The target is a PIN domain-containing protein from Capnocytophaga.

Target sequence: MRYLLDTNIILILFQGREKEIRKEIAEILENEKNKFFASIISLNEIIQLYRKKKIKGIDYDRYDTPLKFLKSIITQLPLITYLPFEEKHSLKVATLNFVPKHKDPNDLAIIAHAMSKKMTIISTDDLFPAYQKQGAKVIHNKR

Starting binder sequence: DDDDEDDEDLELIEEDIQRVPFGDKEYEFKVKLYRNKKGRLIIEAKQLKKKKDSDETMLRLIAKIAAYQLLKFYGYDVNDDDSDINIKFKFIKN

Predicted starting complex, target first:
């Protein structure tokens, strides 16, 4: 099974926030038959969050540049393959509509990327399941 | 459960100790990469220091991270979107 991880799932795994991973998700992640991906958009989003100091619980003195932080995430999570974002993925974004109360263009791009790759999204975002009506496949890691 | 035939006549290819930071802890595994008679890759991660309060599902995930660290270090590209590489993973709890 092929899964696309949203940005917050990547950060939860990187920080080892074990209590924030539901048992169903942990079982999916440890299963050797499953492959895990993320959009390159998620790496850019992580840089934005880093620069705004919005990533809770990281040591900004240890990770004192965005490049050092990003390289550490990539190195420490070798099970994740990062997918390039191509023109066809932007065309897929153009076919989607934001659900009510959702305005994040990065999230929409990540959802479109997963749909284009026919991957199931693993997400903590309460709004992602609503995109199933538009054809997304979502496993929600409820907080 | 595993395929018993896959575990026969194993040729050791690579072996190393892998350290995985996860949360406020660092986990340590002896990781071994084998090839069987059929050419299938088998990777085994054995935990070196027992942690009594560790959840087994999370330990398996952390062990999988350790296995991927070894694979990447030795140039085995198992993360490609187009890859059909089928590697059998084994976790040995301490």
């Amino acid at each position: 099974m092929r899964y696309l991880l949203d940005t917050n799932i990547i950060l939860i795994l990187f920080q080892g926030r074990e209590k924030e991973i539901r048992k169903e998700i942990a079982e999916i992640l440890e299963n050797e038959k499953n492959k895990f991906f993320a959009s390159i958009i998620s790496l850019n989003e992580i840089i934005q969050l880093y620069r705004k100091k919005k990533i809770k619980g990281i040591d900004y003195d240890r990770y004192d540049t965005p490049l050092k932080f990003l390289k550490s995430i990539i190195t420490q999570l070798p099970l994740i393959t990062y997918l390039p974002f191509e023109e066809k993925h932007s065309l897929k974004v153009a076919t989607l509509n934001f659900v009510p109360k959702h305005k994040d263009p990065n999230d929409l791009a990540i959802i479109a990327h997963a749909m284009s790759k026919k991957m199931t999204i693993i997400s903590t975002d309460d709004l992602f399941p609503a995109y199933q009506k538009q054809g997304a496949k979502v496993i929600h890691n409820k907080r | 459960d595993d395929d018993d035939e896959d575990d026969e006549d194993l040729e050791l290819i690579e072996e190393d100790i892998q350290r995985v930071p996860f949360g406020d802890k660092e986990y340590e595994f002896k990781v071994k990469l084998y090839r069987n008679k059929k050419g299938r890759l088998i990777i085994e991660a054995k935990q070196l220091k027992k942690k009594k309060d560790s959840d087994e599902t999370m330990l398996r995930l952390i062990a999988k991270i350790a296995a991927y660290q070894l694979l990447k270090f030795y140039g085995y590209d198992v993360n490609d979107d187009d890859s059909d590489i089928n590697i059998k993973f084994k976790f040995i709890k301490n």

All structures and binding effects described here are computed, so however reasonable they look, none has been measured.

Round 1 tries K72H/V78T, which leaves predicted binding essentially unchanged. In the binder's second helix, H72 still rests against target P78, as the lysine did, and adds a hydrogen bond to its backbone. Loop residue 78 only grazes the target as either valine or threonine. Binder S83 loses its backbone hydrogen bond to target K35, perhaps offsetting the gain. The starting design remains the baseline.

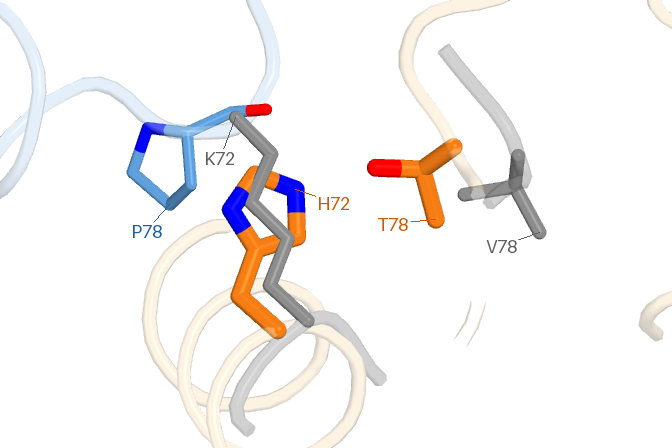
K72H/V78T beside target P78, with old side chains in gray, new ones in orange and target residues in blue. In every panel, a dashed line is a polar contact in that particular model; the text counts only contacts that most of the models share.

In round 2, R60Q/D81S gives a poorer predicted binder. Helix residue 60 lies against target E30 before and after. The bigger change is in the loop, where binder D81 forms salt bridges with target R2 and K117 and packs against F37 and L83. A short, neutral serine merely brushes R2, and the S83 bond also goes. Losing the charge pairs is a likely cause, though the two mutations cannot be separated.

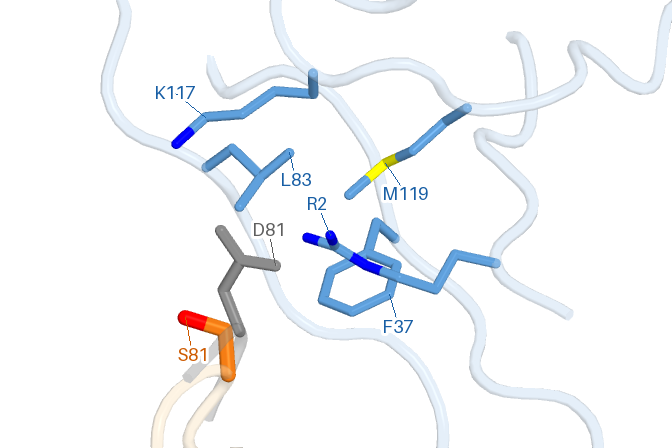
D81S among target R2, F37, L83, K117 and M119.

I65V/N79Q, in round 3, is expected to hurt. The smaller V65 keeps the helix in touch with target P78. Binder N79 hydrogen bonds to the backbone of target P78 and, through its own backbone, to T81; glutamine preserves both and also reaches the backbone of I80. These contacts do not explain the decline, a reminder that an extra hydrogen bond guarantees nothing.

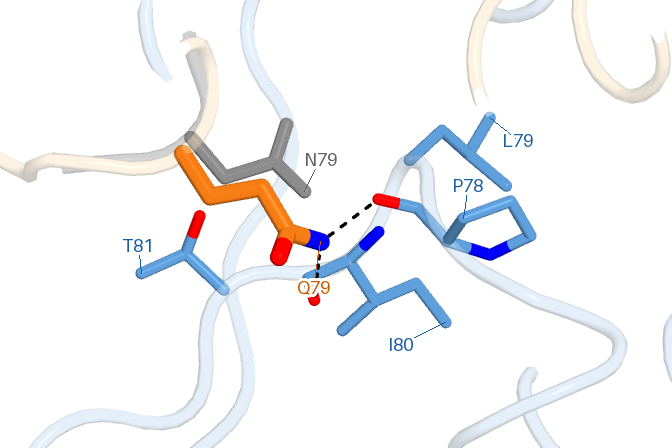
N79Q with target P78, L79, I80 and T81.

Round 4 brings M58E/I65T, computed to be strongly unfavorable. The variant has no reliable bound structure, so only the old contacts offer clues: binder M58 lies against target E18, and I65 against P78. Glutamate would put a negative charge beside another, while threonine would make a nonpolar contact smaller and more polar. Either could destabilize the helix's fit.

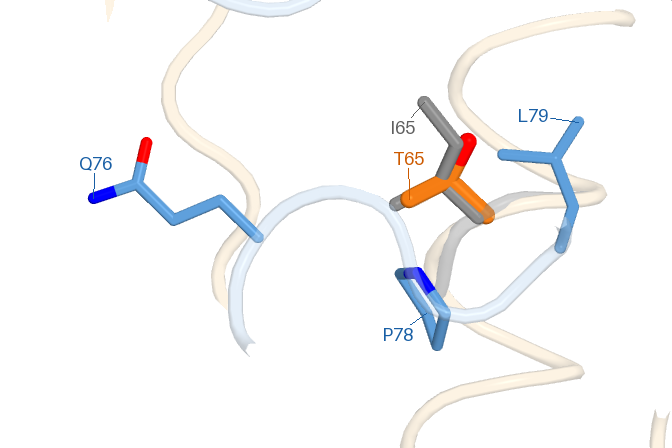
I65T, laid onto the earlier design's pose, near target Q76, P78 and L79.

With G23Y/Y68F, round 5 yields a much poorer predicted binder, again with an uncertain placement on the target. Binder G23 sits in a loop skimming target Q15 and G16, where a bulky ring may not fit or may disturb the turn. Binder Y68 packs against target P78 and L79, and phenylalanine removes only its hydroxyl. The glycine replacement looks more disruptive, but that is an inference.

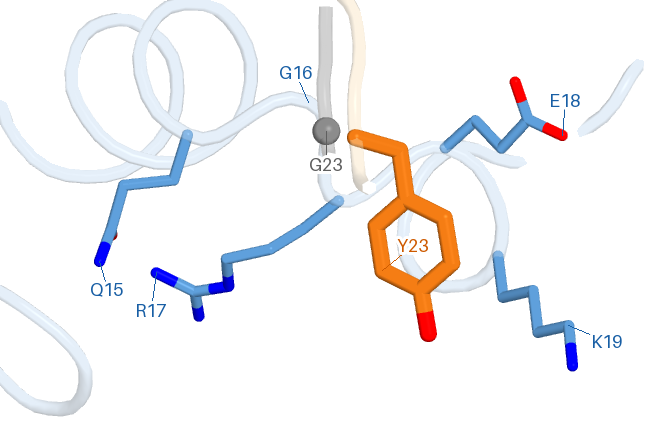
G23Y beside target Q15, G16, R17, E18 and K19.

The round 6 pair, N79W/D81L, is computed to be unfavorable. Tryptophan gives up the asparagine's hydrogen bonds and hardly reaches target T81. Leucine keeps contact with target F37 but cannot pair with R2 or K117. Hydrophobic bulk appears to be a poor substitute for this loop's polar interactions.

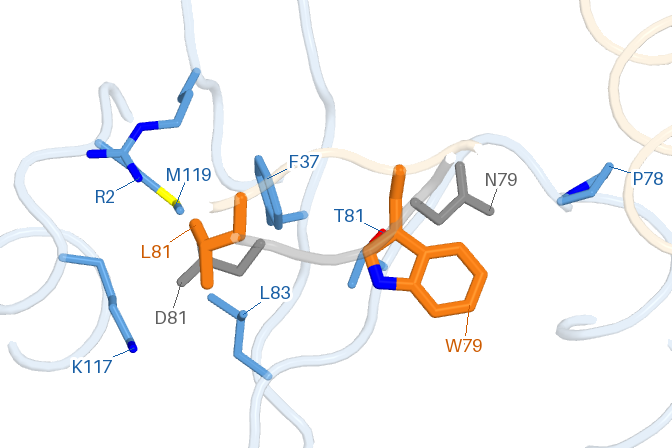
N79W/D81L with target R2, F37, P78, T81, L83, K117 and M119.

Round 7 tests R60E/K88N, which is expected to hurt binding. Position 60 still lies against target E30, but now brings a like charge to it, so repulsion may contribute. In the binder's fourth strand, K88 lightly touches target E32, whereas asparagine makes no lasting contact. Binder T57 also loses target E27, and S83 its bond to K35.

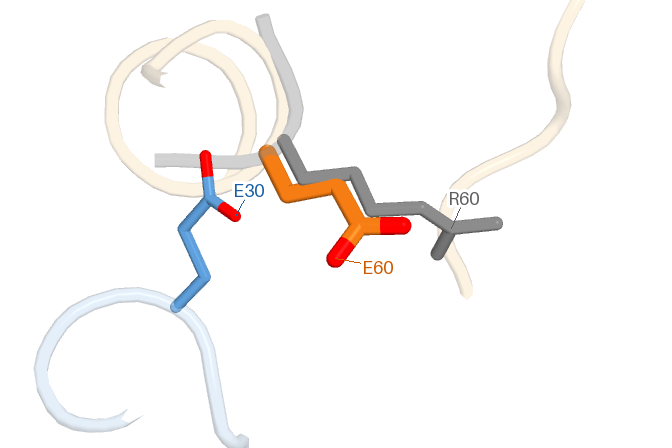
R60E next to target E30.

N79K/D81Y makes a poorer predicted binder in round 8. Lysine holds no steady contact where asparagine made hydrogen bonds, and tyrosine settles against target L83 and P84 without the aspartate's salt bridges. Binder D84 gains a salt bridge to target K35 as S83 loses its bond there, but this apparently cannot make up the difference.

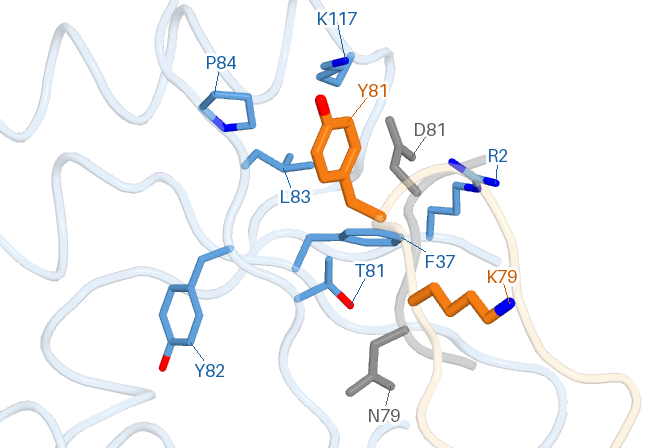
N79K/D81Y with target R2, F37, T81, Y82, L83, P84 and K117.

In round 9, K64I/N79E is computed to be unfavorable. From the helix, binder K64 hydrogen bonds to the backbone of target L29 and N31; isoleucine retains only the packing against E30. E79 leans on target T81 without the asparagine's hydrogen bonds. Binder S83 and F89 also lose their backbone bonds to target K35 and E32, so the loss is spread over several sites.

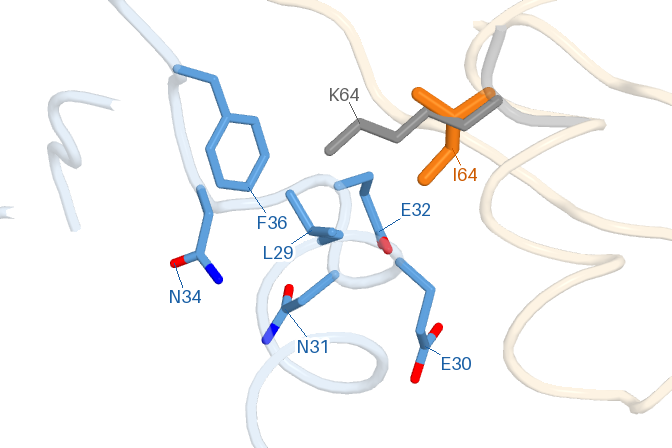
K64I near target L29, E30, N31, E32, N34 and F36.

Round 10 introduces F22S/V78W, which is expected to hurt severely and leaves no trustworthy model of the complex. In the binder's first strand, F22 covers target G16, whose lack of a side chain lets a ring come close. Serine would remove that cover, while tryptophan would add considerable bulk where V78 just skims target K35. Either might be responsible.

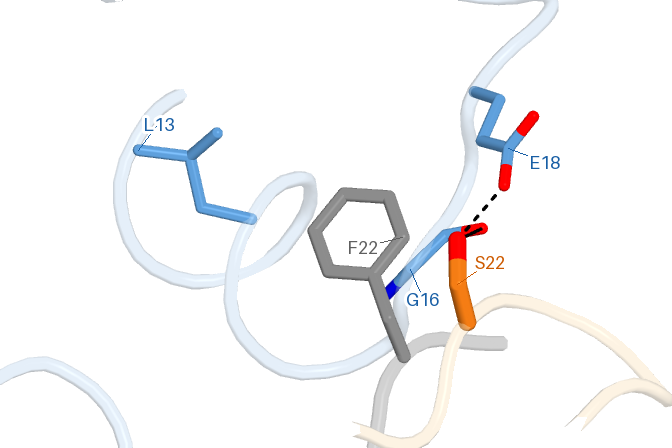
F22S with target L13, G16 and E18.

For D9G/M58F, in round 11, predicted binding stays about level. Loop residue 9 has no persistent target contact in either form. F58 extends the methionine's contact with target E18 to I21 and A26, and binder D55 and T57 gain a salt bridge and a hydrogen bond, respectively, with target K23. The site seems to accommodate a ring without any clear benefit, and the baseline stays as it is.

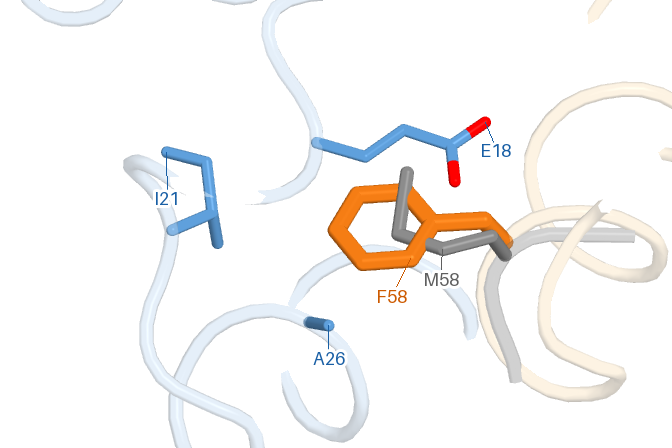
M58F against target E18, I21 and A26.

Round 12 makes K64S/N86K, a better predicted binder. Serine gives up the lysine's backbone hydrogen bonds and only brushes target L29 and E30, while strand residue 86 has no steady contact before or after. Elsewhere, binder M58 reaches target I21, D80 bonds through its backbone to K35, and N79 bonds to T81 through its side chain instead of its backbone. Binder D81, however, loses target F37 and K117.

The contacts do not readily account for the gain. A small residue at 64 may let the helix settle differently, or K86 may complement the binder's many acidic residues. Both mutations are carried into the new baseline.

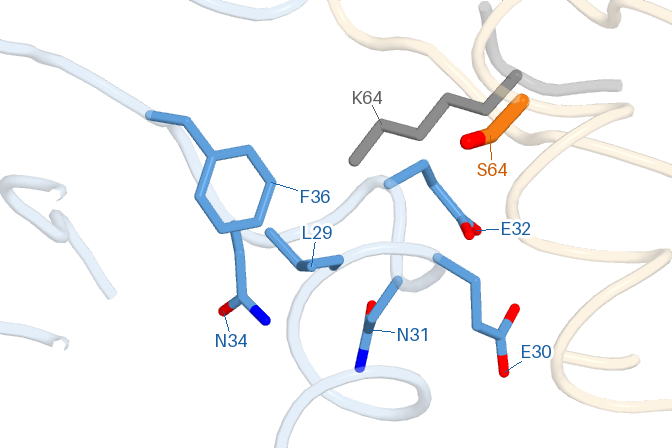
K64S near target L29, E30, N31, E32, N34 and F36.

Against that baseline, T57V/D81E is computed to be favorable in round 13. Valine swaps the threonine hydroxyl for a methyl group and adds target K23 to the helix's contacts with A26 and E27. Glutamate keeps the negative charge with a longer reach: where D81 now pairs only with target R2, E81 bridges both R2 and K117 and regains F37.

Binder N79 returns to its backbone bond with target T81, S83 replaces D80 in bonding to K35, and I87 meets E32. The restored salt bridge fits the earlier losses when position 81 was uncharged, although V57 may share the credit. Both mutations join the baseline.

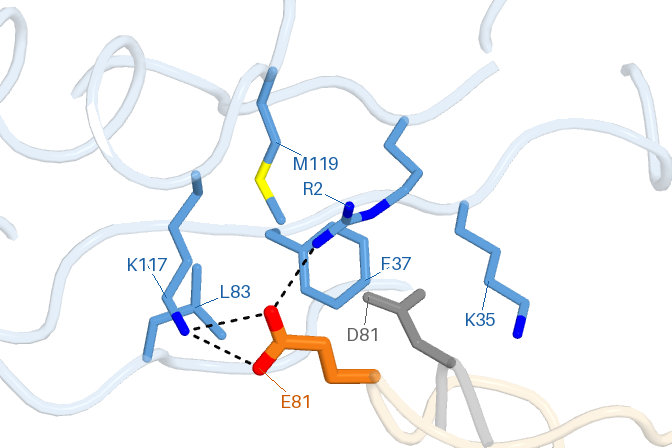
D81E among target R2, K35, F37, L83, K117 and M119.

Round 14 examines P21K/V78I, which is expected to hurt. In the first strand, binder P21 rests on target Q76; lysine loses that contact and brings its positive charge near target R62. I78 loses the valine's faint touch on target K35. Binder N79 also drops a hydrogen bond to the backbone of target L79, and I87 leaves E32. Both repulsion and a disturbed loop are possible causes.

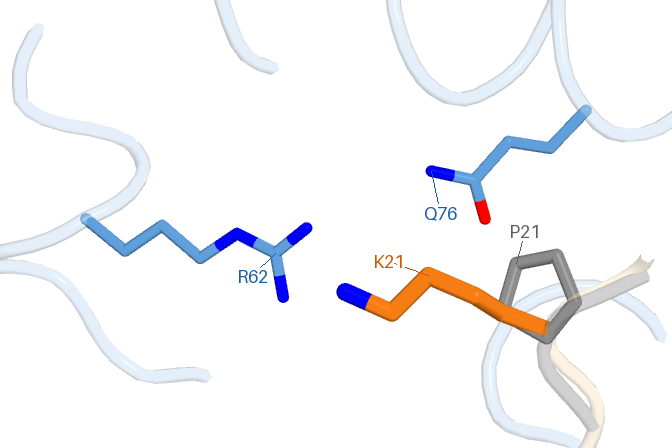
P21K near target R62 and Q76.

K88M/F89M, in round 15, produces a poorer predicted binder. Little changes locally: M88 still grazes target E32, and M89 keeps both the backbone hydrogen bond and the packing there. Farther away, binder V57 loses target K23 and Q69 loses P78, while N79 rearranges its hydrogen bonds and E81 gains L83. The ring or the lysine may help position the fourth strand, but the contacts give no clear explanation.

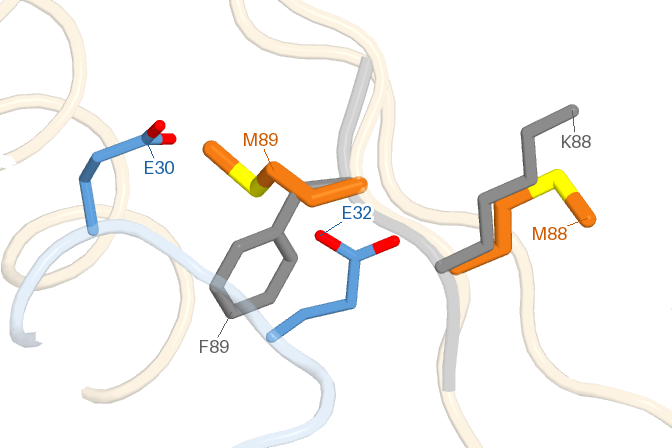
K88M/F89M beside target E30 and E32.

In round 16, P21K/D53F has little effect on predicted binding. K21 again trades target Q76 for a position near R62, and binder G23 loses its backbone hydrogen bond to target Q15. F53 lightly touches target E18, where the loop's aspartate had no lasting contact. P21K is therefore not always costly: either V78I drove the round 14 decline or D53F compensates here. Neither mutation is kept.

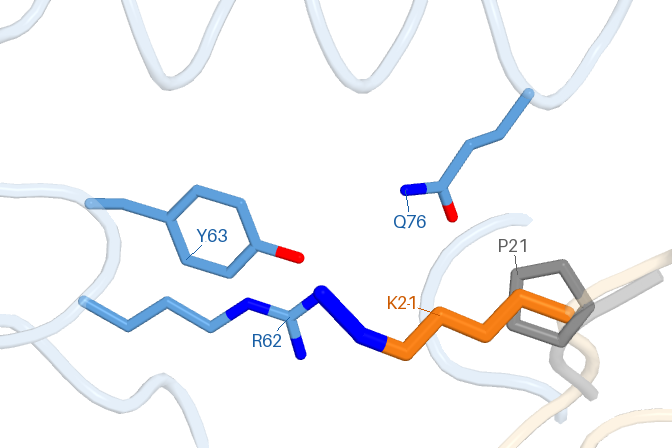
P21K with target R62, Y63 and Q76.

The best design is the round 13 baseline, which carries T57V/K64S/D81E/N86K and is a better predicted binder than the starting design.

Final binder sequence: DDDDEDDEDLELIEEDIQRVPFGDKEYEFKVKLYRNKKGRLIIEAKQLKKKKDSDEVMLRLIASIAAYQLLKFYGYDVNDEDSDIKIKFKFIKN

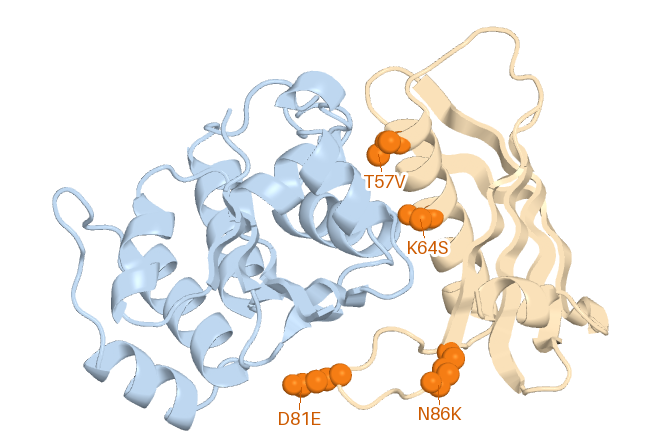
The whole final complex, with the target in pale blue, the binder in pale orange and side chains that differ from the start as orange spheres.

Because the mutations come in pairs, the preference at any one position remains an inference. The predictions favor an acidic residue at binder position 81, with glutamate spanning target R2 and K117, and asparagine at 79 to hydrogen bond with the target backbone. Along the helix, they favor nonpolar V57 against target K23, A26 and E27, a hydrophobic residue at 58 near E18 and I21, L61 on L29, and I65 and Y68 around P78. Binder R60 supplies a positive partner for target E30, while position 64 can be a small serine, at least alongside K86.

At the edges, the predictions favor keeping binder F22 over target G16, G23 beside Q15, and F89 against E32. They argue against acidic residues facing target E18 or E30, uncharged residues at binder position 81, replacing N79, and large rings at loop positions 23 and 78.